Biochemist: Which surface does the binder cover on our target, a winged helix-turn-helix domain-containing protein from Gilvibacter? Here are the sequences.

Target: MSLEIKSRIWIEKDGQTLLGHGRVQLLAAIEATGSLSAAAKSISLSYKKAWRLLDEMNTTAATPLVVTSVGGKDGGGAQLTEAGTQIVASFNHIRSECDKLLDQLSKQLPPA

Starting binder, a minibinder of 63 residues: MEELYKEIREKLIEIFKKNGYEYDLVFVGEEKDLEKDIEEYEKSRKKISEYSIVAMVWIKEKN

Modelled complex:
Amino acid sequence: MSLEIKSRIWIEKDGQTLLGHGRVQLLAAIEATGSLSAAAKSISLSYKKAWRLLDEMNTTAATPLVVTSVGGKDGGGAQLTEAGTQIVASFNHIRSECDKLLDQLSKQLPPA
Amino acid sequence: MEELYKEIREKLIEIFKKNGYEYDLVFVGEEKDLEKDIEEYEKSRKKISEYSIVAMVWIKEKN
Repeated sequence: MSLEIKSRIWIEKDGQTLLGHGRVQLLAAIEATGSLSAAAKSISLSYKKAWRLLDEMNTTAATPLVVTSVGGKDGGGAQLTEAGTQIVASFNHIRSECDKLLDQLSKQLPPA
Repeated sequence: MEELYKEIREKLIEIFKKNGYEYDLVFVGEEKDLEKDIEEYEKSRKKISEYSIVAMVWIKEKN
């Protein structure tokens, strides 16, 4: 058998989950599409769940991470705030550093 | 394996601190202990006003 290292990382504030891999995916999709509906669809998430996650993030964060606008023809828009952009960048950077470390250390696992 | 677990933990903490994050939990262990460690974390979770990192790392067999 062979062994592998698995990991899960997330950010908390005030004892509440703020974001991890899934919520970062949603934020990145909002940035790419400009729409909560389109973002949700792009990552196979229901609109209702996407809205709930967005609301939870905005409530938990020190300042809102996403700003939404009322819908028009396209169902409204969504944009990351400066805080949202920064936290996505920080999480991705930390995730990348952790991945590199764990890949390197996986070479010390006992053989299968 | 305990020395590897210790190295993983220490170096992850270095990464978090270098990037300006506090940490609440860094678990490094085997998959079979993961559920118990999550339960223990939920009982001891700190309310920190700063952003903090929680990390769980476990070893498992490949298929």

Structural biologist: It covers the target's N-terminal strand and the neighbouring face of its C-terminal helix. The binder's second strand pairs with that strand through backbone hydrogen bonds, while its first helix lies against target Ile94, Cys98, Leu101 and Leu105. Every structure and binding outcome here is computed rather than measured. Each variant carries substitutions in the template, meaning the best binder so far.

Biochemist: Binder Glu7, in the first helix, rests on target Leu105, and loop residue Arg45 bonds to target Glu12 and the Gly15 backbone. Do E7K and R45K make the association less stable?

Structural biologist: No, predicted stability is about the same, so the template stays. Lys7 still meets target Leu105, and Lys45 keeps the salt bridge and hydrogen bond. The old and new side chains seem able to do similar jobs.

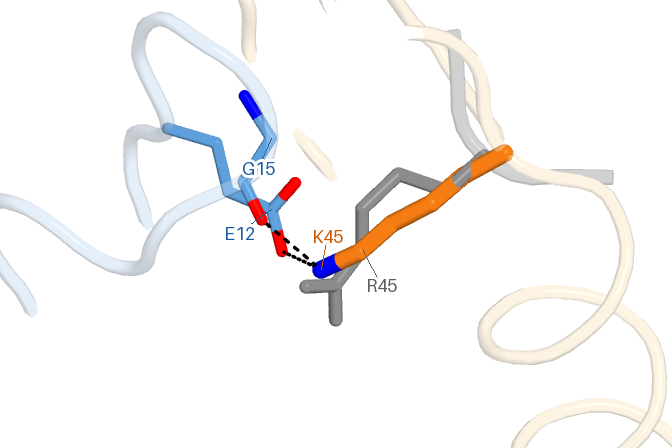
R45K beside target Glu12 and Gly15, with the old side chain gray, the new one orange and target residues blue. Dashes in these pictures mark polar contacts in a single prediction; the discussion ignores those that don't recur across predictions.

Biochemist: In the binder's first helix, Ile15 touches target Glu97, Cys98 and Leu101, while loop residue Ser49 makes a backbone hydrogen bond with target Lys13. What happens to affinity with I15H and S49I?

Structural biologist: Predicted affinity falls. His15 retains only target Glu97, and Ile49 merely grazes the target. A polar ring may cover this largely nonpolar patch poorly, though the lost loop bond could also matter.

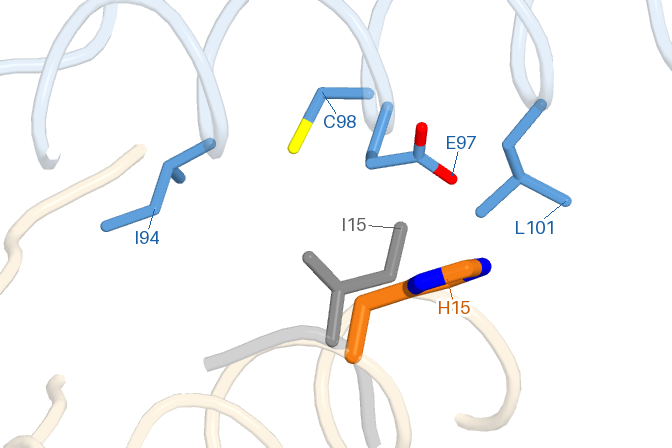
I15H with target Ile94, Glu97, Cys98 and Leu101.

Biochemist: Asp24, on the binder's first strand, lies near the like-charged target Glu12, Arg45's partner. True or false: D24E with R45V would cost some binding.

Structural biologist: False; predicted binding is retained, and the template is unchanged. Neither new residue keeps a steady contact. The salt bridge may be dispensable, or relief from repulsion may offset its loss.

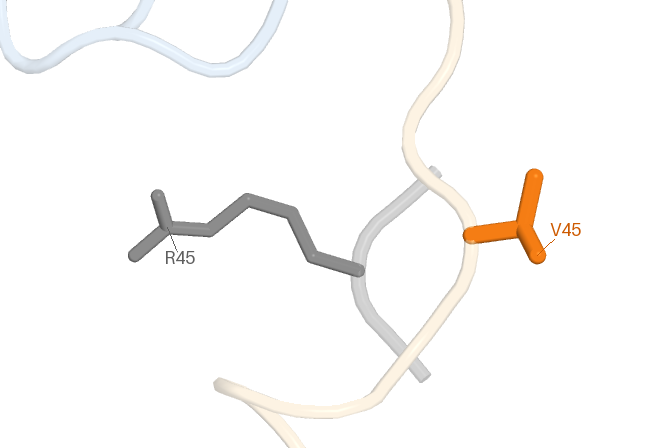
R45V, with the old binder laid onto the new pose and no target residue near enough to draw.

Biochemist: On the binder's second strand, Ser52 pairs with target Glu12, and Lys60 pairs with target Glu4 while touching Lys6. How does S52V with K60R fare?

Structural biologist: It is predicted to fare better and becomes the template. Both backbone pairings persist, and Arg60 adds a salt bridge to target Glu4, despite lying near the positive Lys6. That bridge could help, as could valine's preference for strands; their effects aren't separated.

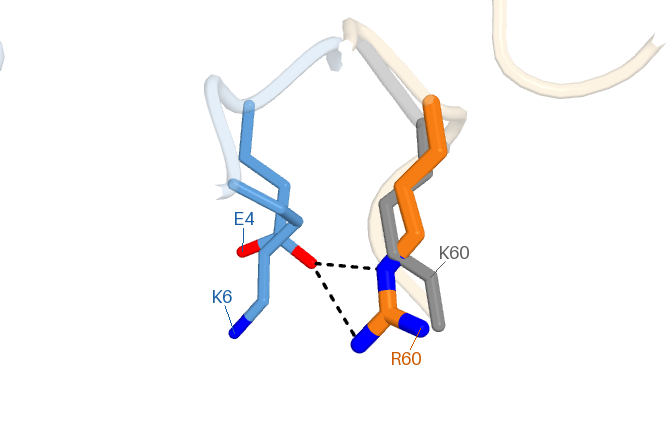
K60R with target Glu4 and Lys6.

Biochemist: Binder Ile53, on that strand, nestles against target Ile11 and Ile94. Does I53F, combined with I15H on the Glu97, Cys98 and Leu101 patch of the target, destabilize the association?

Structural biologist: Yes, the modelled association is less stable. Phe53 adds contact with target Ser90, but His15 again holds only Glu97, and binder Lys18 loses its salt bridge to that residue. Histidine is a recurring suspect, although the larger phenylalanine might also disturb helix packing.

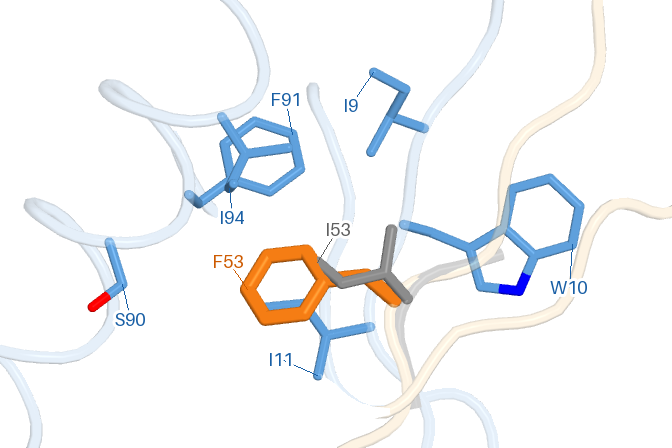
I53F with target Ile11, Ser90 and Ile94 among the surrounding residues.

Biochemist: Tyr41, in the binder's second helix, hydrogen-bonds to target Glu12, and loop residue Lys47 touches target Gly15. What do Y41F and K47E do to affinity?

Structural biologist: It falls in the prediction. Neither replacement stays in contact. Phenylalanine lacks the hydroxyl for that bond, and glutamate brings negative charge toward an acidic turn containing target Glu12 and Asp14. Either could be responsible.

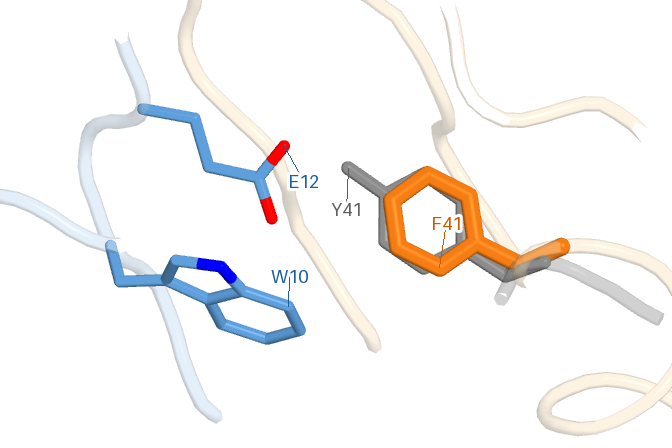
Y41F with target Trp10 and Glu12.

Biochemist: Leu12, in the binder's first helix, shares target Cys98 and Leu101 with Ile15. True or false: L12K with I15M would cost binding.

Structural biologist: True, and the predicted loss is large. Lys12 touches the same residues, while Met15 keeps target Glu97 and Cys98 but lets go of Leu101. Placing a charge against this nonpolar face is plausibly expensive, though methionine may contribute.

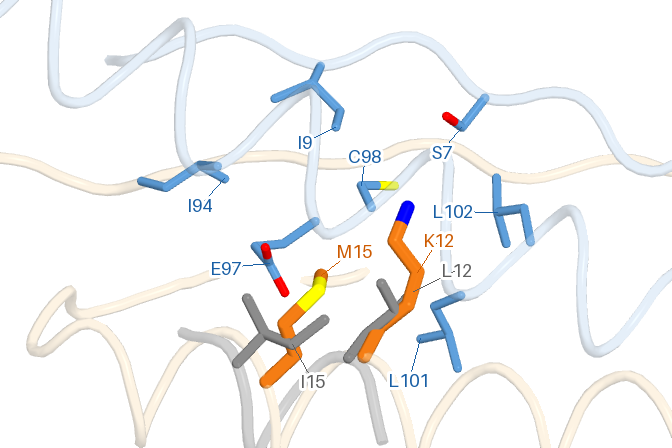
L12K and I15M with target residues including Glu97, Cys98 and Leu101.

Biochemist: Ile59, on the binder's second strand, contacts target Leu3 and Leu109. How does I59V fare alongside I15R, on that same helical patch?

Structural biologist: About equally, by prediction, so the template stands. Val59 keeps both contacts, and Arg15 touches only target Leu101. Arginine's long stem may supply enough nonpolar surface, so isoleucine apparently isn't essential there.

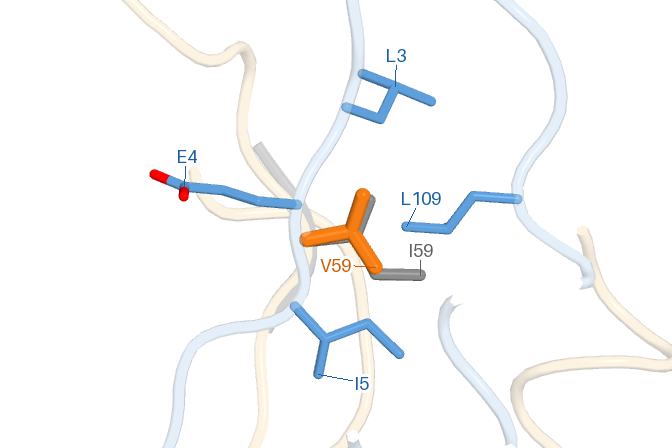
I59V with target Leu3, Glu4, Ile5 and Leu109.

Biochemist: Binder Arg60 forms a salt bridge with target Glu4, and Glu61 only brushes the target's N-terminus. Do R60M and E61S make the association less stable?

Structural biologist: Yes, computed stability drops. Met60 preserves the backbone pairing and packing but cannot form the bridge, and Ser61 remains marginal. This fits a useful role for positive charge at 60, without isolating it.

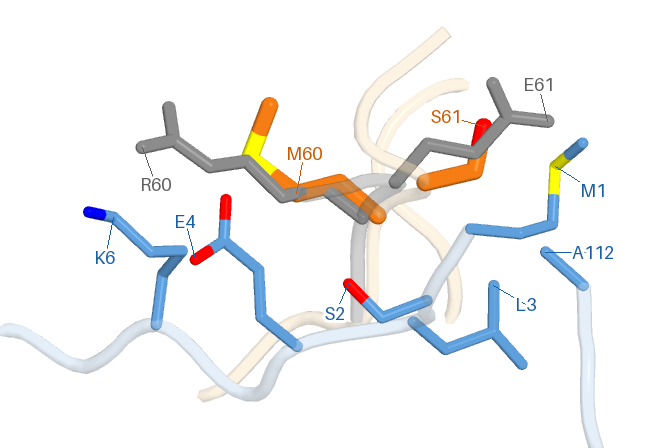
R60M and E61S with target residues including Ser2, Leu3, Glu4 and Lys6.

Biochemist: Lys11, in the binder's first helix, leans on target Leu101, and Val52 pairs with target Glu12. What happens to affinity with K11E and V52S?

Structural biologist: Predicted affinity falls. Both contacts survive, so they don't explain it directly. Serine may support the strand less well. Binder Asp24 also approaches target Glu12 again, and Lys18 loses its bridge to target Glu97.

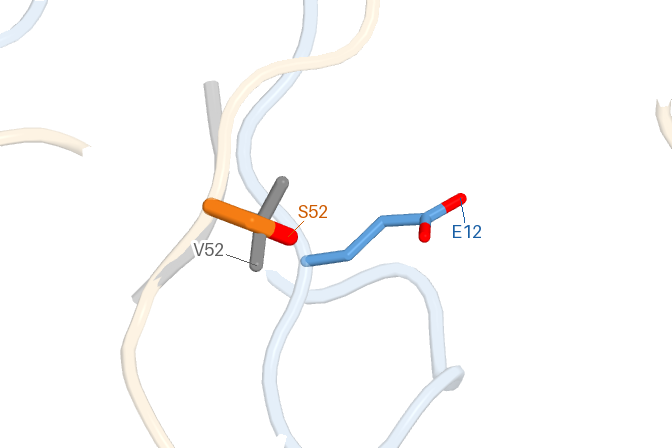
V52S with target Glu12.

Biochemist: Ile8, in the binder's first helix, sits against target Leu102 and Leu105, and Ile15 against Glu97, Cys98 and Leu101. True or false: I8F with I15P would cost binding.

Structural biologist: True, the model loses binding. Phe8 leaves target Leu105 and reaches Cys98 and Leu101, Pro15 has no lasting contact, and binder Met1 and Leu4 lose contacts near the target's C-terminus. Proline interrupts helical hydrogen bonding, so the helix may be distorted, but phenylalanine's bulk could also displace it.

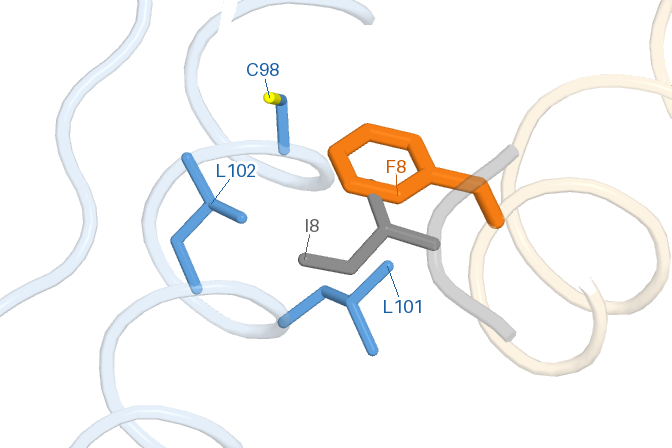
I8F with target Cys98, Leu101 and Leu102, the old binder laid onto the new pose.

Biochemist: With binder Ile8 on target Leu102 and Leu105, and Lys11 on Leu101, how does I8M with K11G fare?

Structural biologist: It fares far better in the prediction and becomes the template. Met8 keeps both leucines and reaches target Ile5, while Gly11 scarcely meets Leu101. Binder Leu4 gains target Leu105, Leu12 gains Leu102, and Glu7 hydrogen-bonds to Gln108. Flexible methionine and the room left by glycine may let the helix settle more snugly, though neither can take the credit alone.

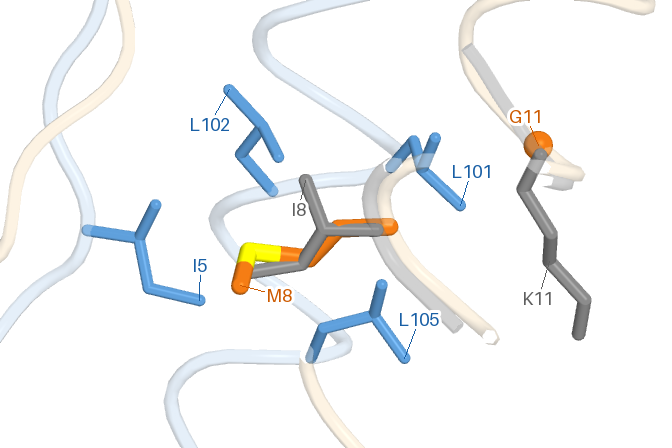
I8M and K11G with target Ile5, Leu101, Leu102 and Leu105.

Biochemist: Leu34, in the binder's second helix, grazes target Arg8. Loop residue Tyr51 contacts target Ile11, Lys13, Leu18 and Ile87 and hydrogen-bonds to the Ala62 backbone. Do L34A and Y51L destabilize the association?

Structural biologist: Yes, the modelled association is much less stable. Leu51 keeps only target Ile11 and Lys13, lacking tyrosine's reach and hydroxyl. Ala34 makes no steady contact, and binder Glu35 and Ile38 release target Arg8, so a loosened second helix may add to the loss.

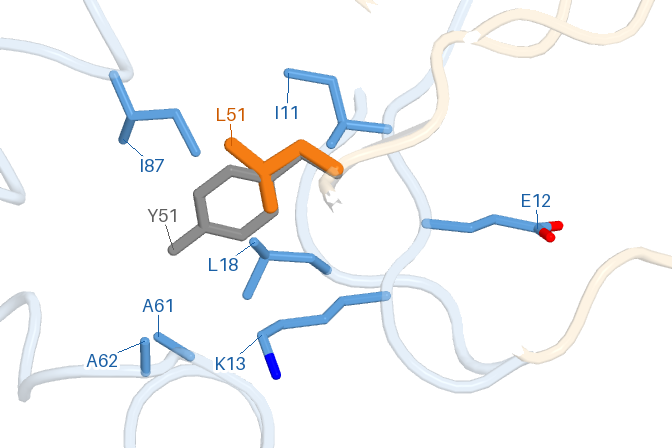
Y51L with target Ile11, Lys13, Leu18, Ala62 and Ile87 among its neighbours.

Biochemist: In this template, binder Glu61 touches target Ala112. What happens to affinity when E61P accompanies Y51L in the tyrosine's pocket?

Structural biologist: Computed affinity falls. Leu51 again loses target Leu18, Ile87 and the Ala62 bond, while Pro61 only skims the target's N-terminal residues. An underfilled pocket is a likely cause, although proline also suits strands poorly.

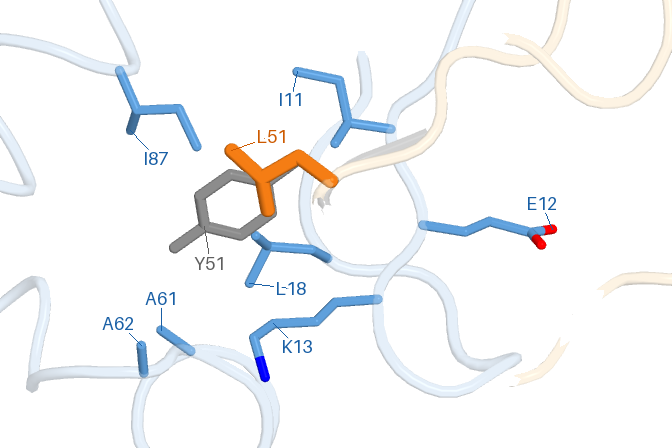
Y51L in a pocket including target Leu18, Ala62 and Ile87.

Biochemist: Ile38, in the binder's second helix, touches target Arg8 and Trp10. Met56, on the second strand, pairs with that arginine and rests on that tryptophan. True or false: I38L with M56H would cost binding.

Structural biologist: True, with a large predicted loss. His56 keeps its contacts, but Leu38 disengages, and binder Glu35 loses its salt bridge to target Arg8. Both substitutions may spoil the nonpolar packing around target Trp10.

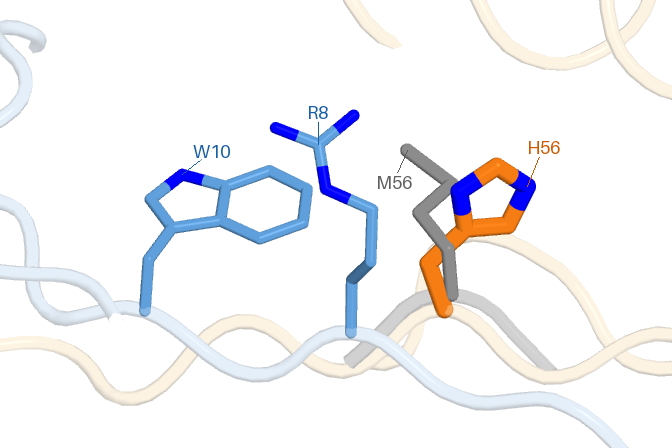
M56H with target Arg8 and Trp10.

Biochemist: Binder loop residue Lys46 lightly touches target Gly15. How does K46P fare with Y51L, which replaces the tyrosine bonded to target Ala62?

Structural biologist: Far worse, according to the prediction. Pro46 has no steady contact, Leu51 retains only target Lys13, and binder Tyr21 loses target Ile11. Proline may reshape the loop, compounding leucine's poor reach.

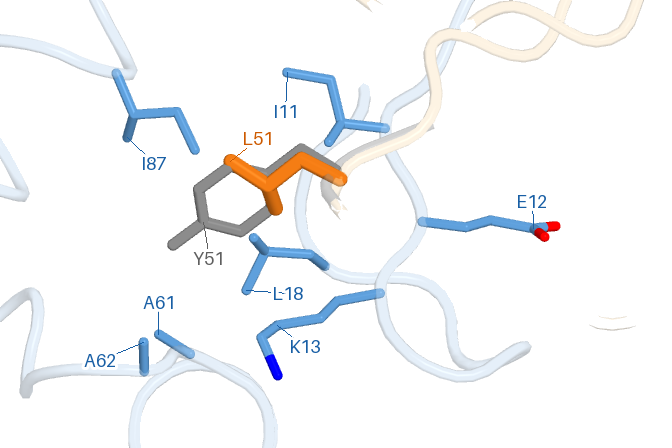
Y51L near target residues including Ile11, Lys13 and Ala62.

Biochemist: With binder Tyr51 in its pocket and Met56 on target Trp10, does combining Y51L and M56H make the association less stable?

Structural biologist: Yes, it is predicted to be less stable. Leu51 holds only target Ile11 and Lys13, while His56 keeps methionine's contacts. The lost tyrosine interactions offer the visible explanation. The drop is milder than in some variants carrying just one of these substitutions, so partner substitutions probably matter too.

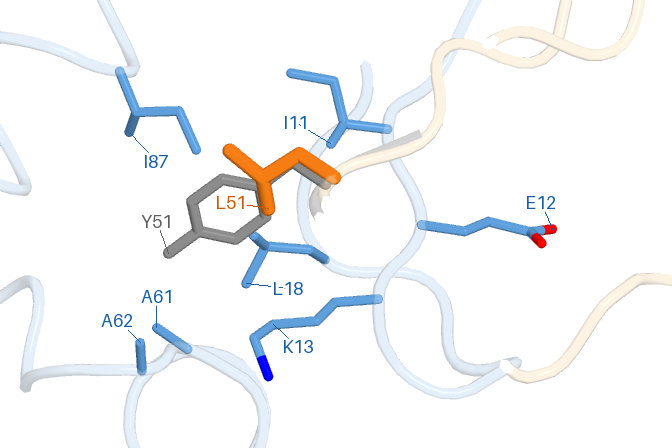
Y51L among target residues including Ile11, Lys13, Leu18 and Ile87.

Biochemist: Binder Met56 lies on target Trp10, and Glu61 on Ala112. What happens to affinity with M56H and E61P?

Structural biologist: Predicted affinity falls sharply. His56 keeps its contacts and Pro61 touches target Met1, but binder Glu35 and Ile38 lose their hold on the target. Histidine may be a poorer nonpolar neighbour, with proline perhaps straining the strand.

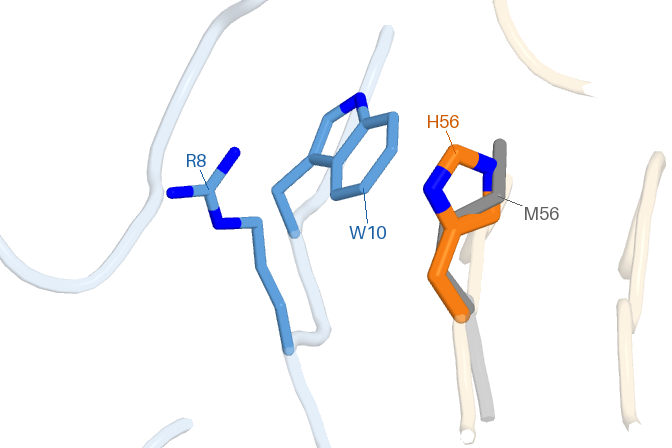
M56H beside target Arg8 and Trp10.

Biochemist: Which design is best overall?

Structural biologist: The template carrying I8M, K11G, S52V and K60R. It is predicted to bind far better than the starting binder, with a confidently modelled interface.

Final binder: MEELYKEMREGLIEIFKKNGYEYDLVFVGEEKDLEKDIEEYEKSRKKISEYVIVAMVWIREKN

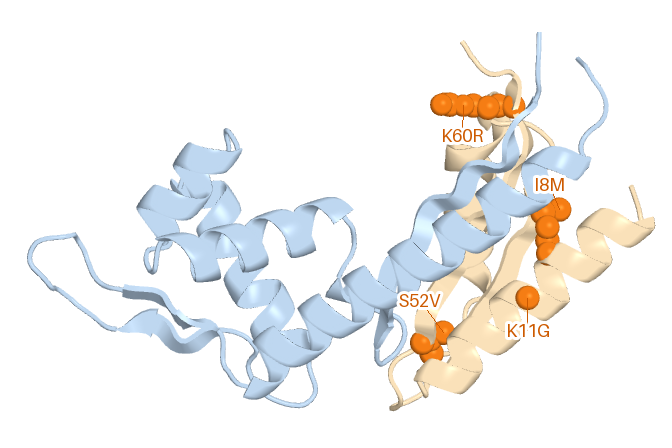
The whole final complex, with the target pale blue, the binder pale orange and side chains that differ from the start as orange spheres.

Biochemist: So what does this target want from a binder?

Structural biologist: The predictions favor a strand paired along target Ser2 to Glu12, with binder Val52 at one end and Arg60 facing target Glu4 near the other. Against the target's helix, they favor nonpolar side chains at binder positions 4, 8, 12, 15 and 16, particularly Met8 combined with Gly11, although arginine appears tolerated at 15.

They also favor binder Tyr51 reaching target Leu18, Ile87 and the Ala62 backbone, Ile38 and Met56 packing around target Trp10, and Tyr41 bonding to target Glu12. Binder position 45 seems more forgiving.

They disfavor charge at binder position 12, histidine at 15 or 56, leucine at 51, and proline at 15, 46 or 61. Because the substitutions come in pairs, each of these preferences remains an inference.